# Fitting an antibody to a helical face of YxiB

The surface this antibody Fv covers on YxiB, a protein from Bacilli, is largely helical. A stretch near the C-terminus presents a tyrosine and several arginines, flanked by histidines and glutamates, and a small patch near the N-terminus lies alongside it. All structures and binding effects described here are computed, not measured.

The target sequence: MHSEMLLHSVKADLHEKQEQIHQLKRVLHEIRQIKHDFSEAQHLIHRPHLNREAWRGTHAERFEDIREGMNKAYQQIKSDQVSGIIESIEGKIHSLEGDVYSIRRQITRIEHEIEKEKHKK

The starting antibody: VH: QVQLVESGGGVVRPGRSLRLSCAASGFTLSSSDMNWVRQAPGKGLEWVAYINYDGSVKYYRDSVKGRFTISRDDSKNTLYLQMNSLRTEDTAVYYCARASNGDDDSDYFYGAMDVWGLGTTVTVSS VL: DIVMTQSPLSLSVTPGEPASISCRSSQSRSGPISNKGLDWYLQKPGHSPQLLIYLGDILYSGVPDRFSGSGSGTEYTLKISRVEAEDVGVYYCMQGLQFSPTFGQGTKLEIK

This is the structural model for those sequences.
Amino acid sequence: MHSEMLLHSVKADLHEKQEQIHQLKRVLHEIRQIKHDFSEAQHLIHRPHLNREAWRGTHAERFEDIREGMNKAYQQIKSDQVSGIIESIEGKIHSLEGDVYSIRRQITRIEHEIEKEKHKK
Amino acid sequence: QVQLVESGGGVVRPGRSLRLSCAASGFTLSSSDMNWVRQAPGKGLEWVAYINYDGSVKYYRDSVKGRFTISRDDSKNTLYLQMNSLRTEDTAVYYCARASNGDDDSDYFYGAMDVWGLGTTVTVSS
Amino acid sequence: DIVMTQSPLSLSVTPGEPASISCRSSQSRSGPISNKGLDWYLQKPGHSPQLLIYLGDILYSGVPDRFSGSGSGTEYTLKISRVEAEDVGVYYCMQGLQFSPTFGQGTKLEIK
């Protein structure tokens, strides 16, 4: 009775953690796709190409400064923000997978005790 | 009848790569979690890497993380360990080992390594 | 990482006499019920390791019943009631309480 009630409780915890892992893996896949799309669009910062023969003076320098600032901001978002979110989600998934491993070994022990009681003659 | 046989070991210089294979026979690899465990000459056992039955979970000891990759090819019933950027401290006999995934009546030993291969020797020296 | 400390690191036993090997973990990770997530392996000379006991005290199939495991929390013991010549080798405990598994240093058992 106590072992069977404990087994039910521990299996419910296992299911909850497995569901959390599933949801986090789905979110992680979507964020990695966003990072990929963001990286693929990075080359658009360099369009249109400025021909230095046609574009000179203060306006050309200002445009190149803006373009360089956009490229720096783009890299900061990609490396500091998106990659940081990915690493955080990966860390949580890793922690939950460790919990699942431990819980499955605990379930194995509890099931062994229940079976031992059933074969007690 | 159940057997694991490792191959792909050898002598290499630091910084090089090796790929170990572990061929399973007498059981279907897709029903099992798998591990790599190594043993340096005259030393004890050291866990290296883990992969679950469908490959969705992989874990590595900290000292090999980023350099080693565990993988499985269930169509060939074979486990792999890709070892890049090898160091002298990676010198060891490498074993693959089967662990139960706990999905049937005989799996009361979940996580324990019940079947071990014969081992393959990796020597990293200059 | 959980550090597993075995003692003794070596022992010599007269055939037919008992042997005892201790394994201590640096941490305990037991849940509401002790799952005794510690496994014992034997590596005979020139062979691969083999599973003896799992989850602290459960005998693996085909292992002689002269082997037994006990303990909980941070202290675990492997006992052989009557040592036989085939028991020679190195005994390892391994924690499976939490991921990444770790082995003890090994205990070499020899026959006097």

Each design is compared with the working design, the best one so far. Antibody residues are marked VH or VL, and numbering runs sequentially along each chain.

## The loops around target Arg105

Does changing VH glycine 111 to glutamate weaken or strengthen the antibody's grip? It is predicted to weaken it greatly, so glycine stays. This CDR-H3 glycine only grazes target Tyr101 and Arg105, and with glutamate the complex cannot be modelled reliably. An acid near an arginine looks attractive, but there may be no room for a side chain.

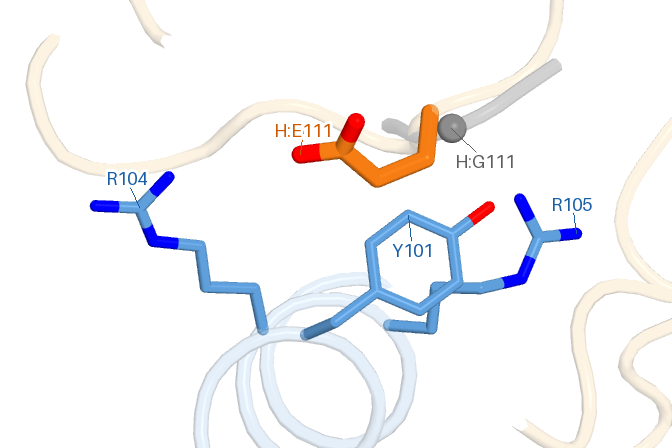
VH glycine 111 to glutamate near target Tyr101, Arg104 and Arg105, with the old residue gray, the new one orange and the target blue. Throughout, dashed lines are the polar contacts of just the one model drawn; a bond that most other predictions lack is treated as absent in the text.

How do VL asparagine 35 to aspartate and VL glycine 37 to lysine together rate for affinity? Strongly negative, the prediction says, and neither is kept. In CDR-L1, Asn35 brushes target Ser102, Gln106 and Arg109, while Gly37 just reaches target Arg105. The edited antibody has no convincing placement. Lysine may crowd or repel Arg105, but the two effects cannot be separated.

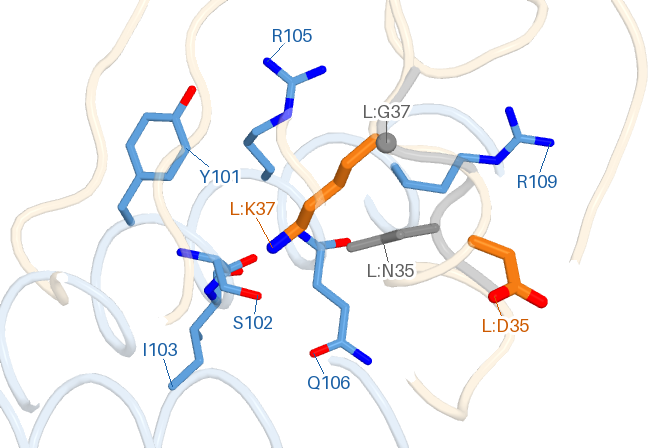
VL asparagine 35 to aspartate and glycine 37 to lysine, overlaid on the earlier pose, with target Tyr101, Ser102, Ile103, Arg105, Gln106 and Arg109.

## CDR-L2 and CDR-H2, at opposite ends of the site

Does changing VL isoleucine 58 to glutamine damage the interface? Yes, predicted binding suffers badly, and isoleucine remains. It rests against target His112, whereas the glutamine design yields no dependable binding geometry. A flexible, polar amide is probably a poor substitute for hydrocarbon against that ring.

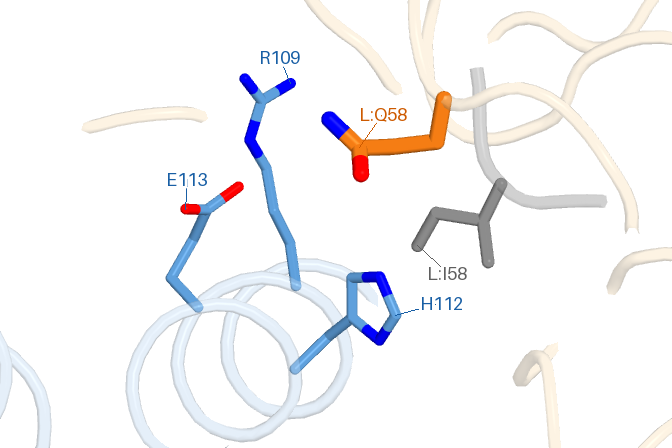
VL isoleucine 58 to glutamine, with target Arg109, His112 and Glu113.

Is VH valine 57 to arginine harmful or helpful to the complex? Harmful, as modelled, so the edit is dropped. Valine lies against target Glu97. Arginine could in principle pair with that acid, but no trustworthy arrangement emerges, perhaps because the position needs something compact.

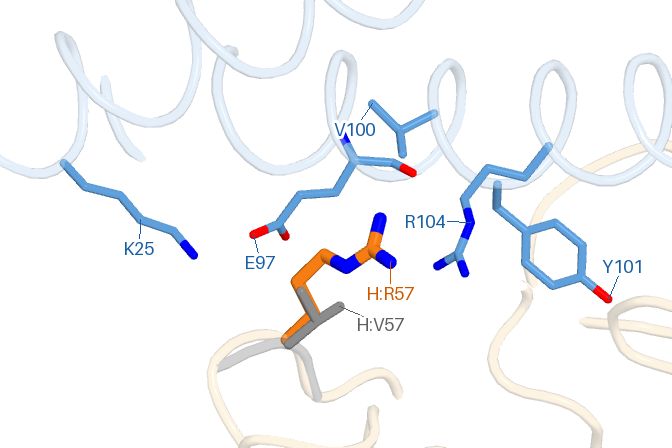
VH valine 57 to arginine, overlaid on the earlier pose, with target Lys25, Glu97, Val100, Tyr101 and Arg104.

How does VL aspartate 57 to glutamine alter recognition of the target? Predicted recognition worsens sharply, and aspartate stays. It forms a salt bridge with target Arg109, and after the edit the antibody's placement is uncertain. Glutamine can hydrogen bond but is neutral, which suggests that the charge matters.

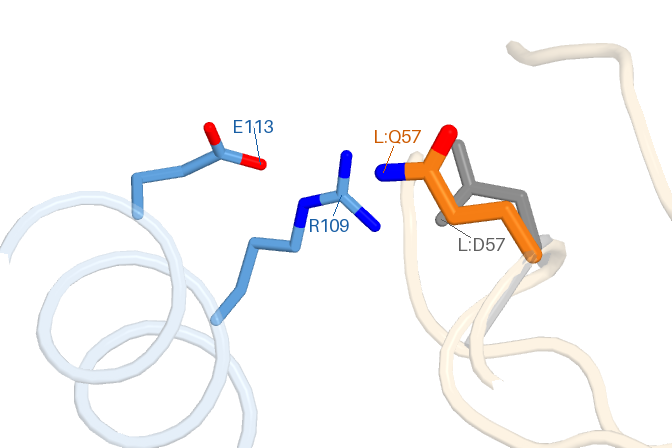
VL aspartate 57 to glutamine, overlaid on the earlier pose, with target Arg109 and Glu113.

Does VH tyrosine 59 to methionine loosen or tighten the grip? It tightens the predicted grip, and this becomes the working design. Tyrosine hydrogen bonds to target His94 and Glu97 and leans on His94; methionine instead packs against Glu97.

Contacts shift elsewhere too. VL Pro32 meets target Leu6 and VL Ile33 meets target Arg109, while packing is lost between VH Tyr108 and target Glu111, and between VL Leu55 and target Arg105. The flexible methionine may let the whole antibody settle differently.

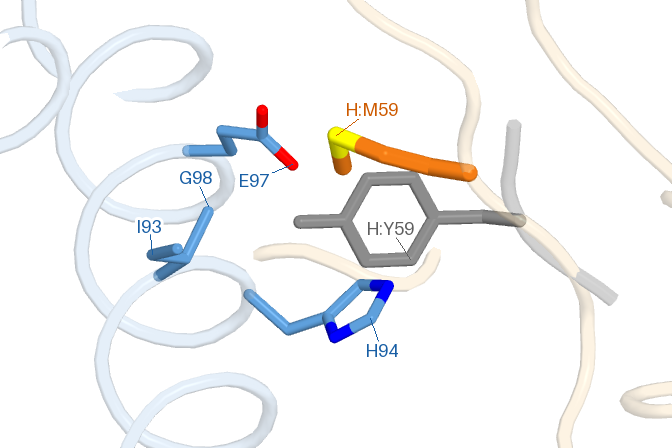
VH tyrosine 59 to methionine, with target Ile93, His94, Glu97 and Gly98.

## CDR-H3 and CDR-L1

Are VH tyrosine 110 to proline and VL proline 32 to lysine jointly positive, negative or null for affinity? Very negative, by computation, so both are discarded. VH Tyr110 lies across target Tyr101, Arg104 and Arg105, with a hydrogen bond to Arg104 and a backbone hydrogen bond to Arg105. VL Pro32 touches target Leu6 and Gln106. The new design has no reliable bound structure. Losing the aromatic ring could be responsible, as could putting a charge beside a leucine.

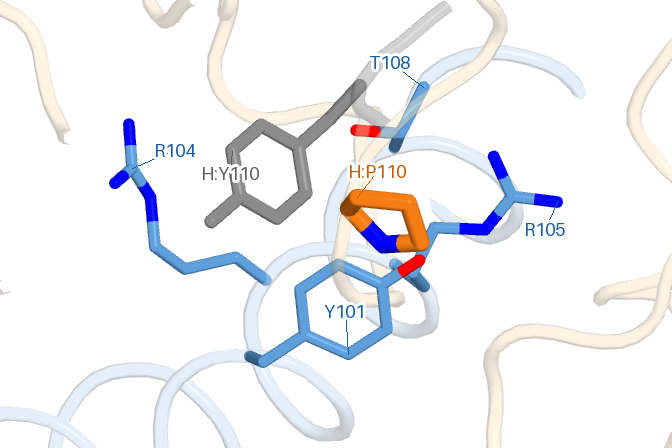
VH tyrosine 110 to proline, overlaid on the earlier pose, with target Tyr101, Arg104, Arg105 and Thr108.

Would VH tyrosine 110 to tryptophan damage the interface? Yes, binding is expected to suffer, and tyrosine is retained. Tryptophan contacts target Arg104, Arg105 and Thr108 and keeps the backbone bond to Arg105. However, the packing against target Tyr101 and the hydrogen bond to Arg104 disappear, as does the backbone bond between VH Asn101 and Arg104. The larger ring seems to fit less exactly.

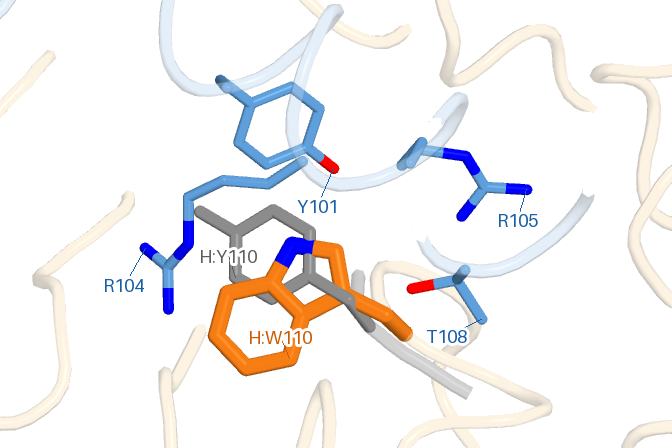
VH tyrosine 110 to tryptophan, with target Tyr101, Arg104, Arg105 and Thr108.

Do VH tyrosine 110 to glutamine and VL isoleucine 58 to threonine help or harm the complex? They are predicted to harm it severely, leaving the working design unchanged. The edits remove the ring lying on target Tyr101, Arg104 and Arg105 and shrink the side chain against target His112. No credible pose results. Lost packing at either position is a plausible cause.

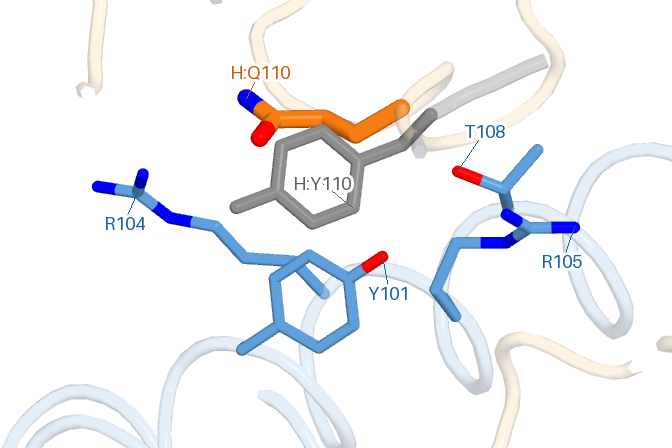
VH tyrosine 110 to glutamine, with target Tyr101, Arg104, Arg105 and Thr108.

What do VH asparagine 101 to aspartate and VL proline 32 to tyrosine do to recognition? Modelled recognition improves, and both edits join the working design. VH Asn101 has a backbone hydrogen bond to target Arg104, whereas aspartate makes no consistent contact. In VL, proline's packing against target Leu6 and Gln106 gives way to a tyrosine that lies against target Val10 and Asp13, hydrogen bonds to Asp13 and makes a backbone bond to Gln106. Its longer reach over the N-terminal patch could explain the gain, although neither edit is tested alone.

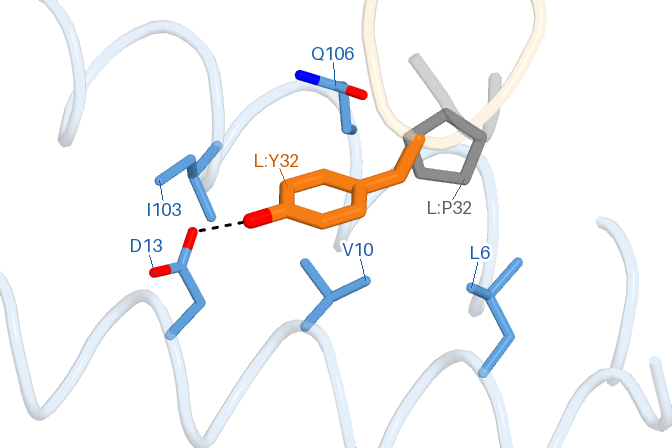
VL proline 32 to tyrosine, with target Leu6, Val10, Asp13, Ile103 and Gln106.

## Along the helix from target Tyr101 to Arg109

Is the grip weaker or stronger after changing VL proline 101 to leucine? Stronger, in the prediction, so leucine is carried forward. This CDR-L3 proline scarcely reaches target Tyr101, while leucine packs against it, probably covering more of the ring. VL Lys36 also gains packing against target Arg109, and VL Gly96 and Leu97 pick up backbone hydrogen bonds to target Arg105 and Ser102, respectively. A backbone bond between VH Ser56 and target Lys25 is lost.

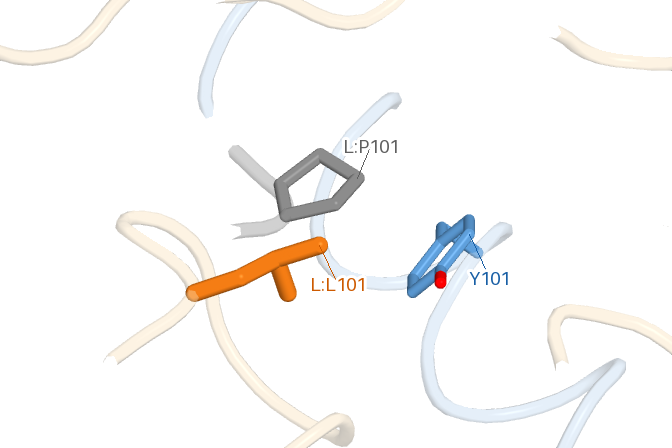
VL proline 101 to leucine, with target Tyr101.

How does VH alanine 112 to glutamate rate for affinity? Its computed effect is strongly negative, and alanine stays. This CDR-H3 residue makes only glancing contact with target Arg105, and glutamate leaves the binding mode unresolved. As at neighbouring VH Gly111, limited space may outweigh any charge attraction.

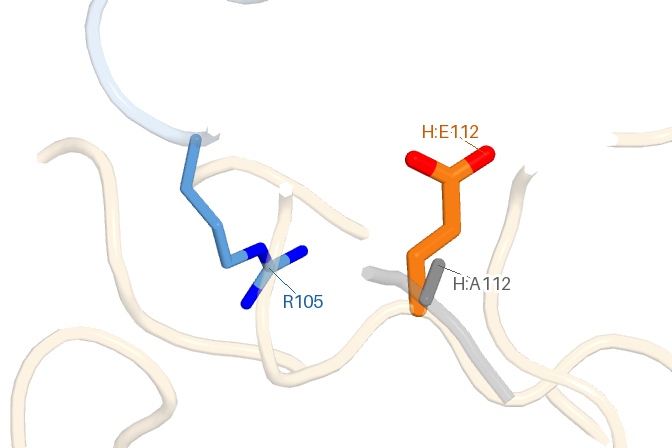
VH alanine 112 to glutamate, overlaid on the earlier pose, with target Arg105.

Does VL leucine 55 to phenylalanine hurt the interface? Yes, predicted binding falls steeply, so the edit is set aside. From CDR-L2, leucine nestles among target Arg105, Thr108 and Arg109, with a backbone hydrogen bond to Arg109. The phenylalanine design cannot be placed with confidence. Both residues are hydrophobic, so size and shape are the likely problem.

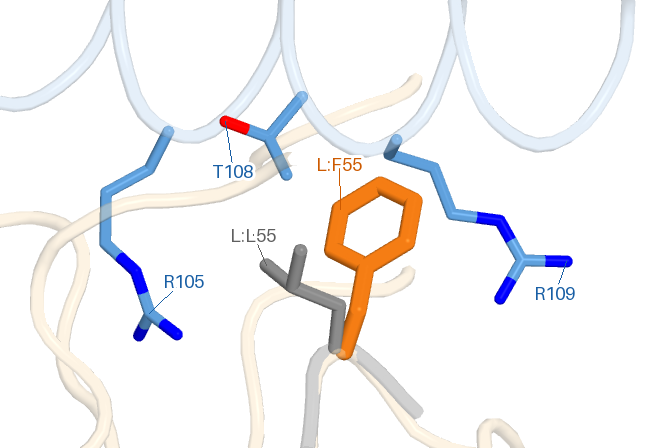
VL leucine 55 to phenylalanine, overlaid on the earlier pose, with target Arg105, Thr108 and Arg109.

Is VL phenylalanine 99 to tyrosine helpful or harmful to the complex? Harmful, according to the prediction, and phenylalanine is kept. Either ring contacts target Tyr101. Tyrosine also reaches target Gly98, and VH Ser56 regains its backbone bond to target Lys25. However, VH Tyr110 loses its packing against target Thr108, VL Lys36 its packing against target Arg109, and VL Leu97 its backbone bond to target Ser102. Accommodating the hydroxyl may shift the surrounding loops.

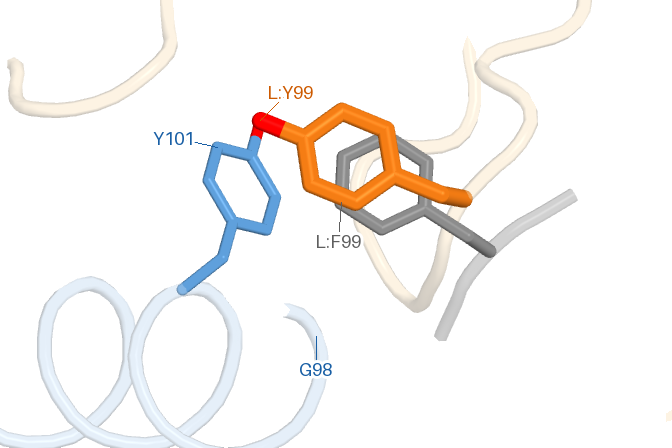
VL phenylalanine 99 to tyrosine, with target Gly98 and Tyr101.

## The whole interface

The best design overall combines VH Met59 and Asp101 with VL Tyr32 and Leu101. It ranks far above the start in predicted binding, and its interface is modelled with moderate confidence.

Its sequence: VH: QVQLVESGGGVVRPGRSLRLSCAASGFTLSSSDMNWVRQAPGKGLEWVAYINYDGSVKMYRDSVKGRFTISRDDSKNTLYLQMNSLRTEDTAVYYCARASDGDDDSDYFYGAMDVWGLGTTVTVSS VL: DIVMTQSPLSLSVTPGEPASISCRSSQSRSGYISNKGLDWYLQKPGHSPQLLIYLGDILYSGVPDRFSGSGSGTEYTLKISRVEAEDVGVYYCMQGLQFSLTFGQGTKLEIK

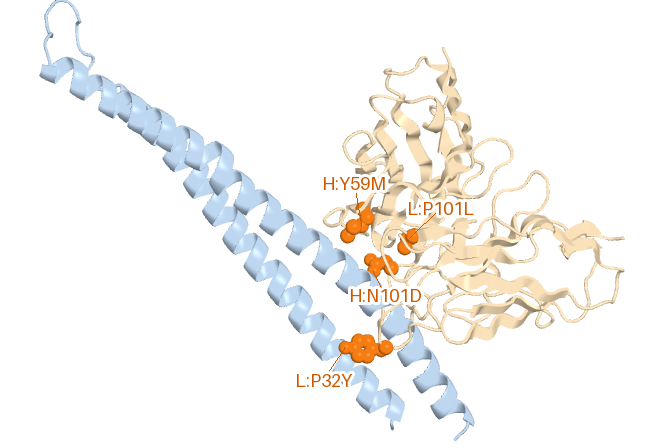
The final complex, with YxiB pale blue, the antibody pale orange and side chains that differ from the start as orange spheres.

At the centre of this site, the predictions favor tyrosine at VH 110, spread across target Tyr101, Arg104, Arg105 and Thr108. They also favor nonpolar side chains, VL Phe99 and Leu101, against target Tyr101. The target's arginines have acidic partners: VL Asp57 for Arg109, VL Asp39 for Arg105 and VH Asp103 for Arg104, though only the first pairing is tested by an edit.

Around that centre, the predictions favor hydrophobic side chains of moderate size: VL Leu55 beside target Thr108, VL Ile58 on target His112, and VH Val57 and Met59 near target Glu97. Tyrosine at VL 32, favored in combination with VH Asp101, extends the interface over target Leu6, Val10 and Asp13.

They argue against extra bulk at VL 55, VL 99 and VH 110, polar replacements at VL 58, arginine at VH 57 and removing the charge at VL 57. They also favor keeping VH Gly111, VH Ala112 and possibly VL Gly37 small, since a residue that hardly contacts the target may still have no room to grow.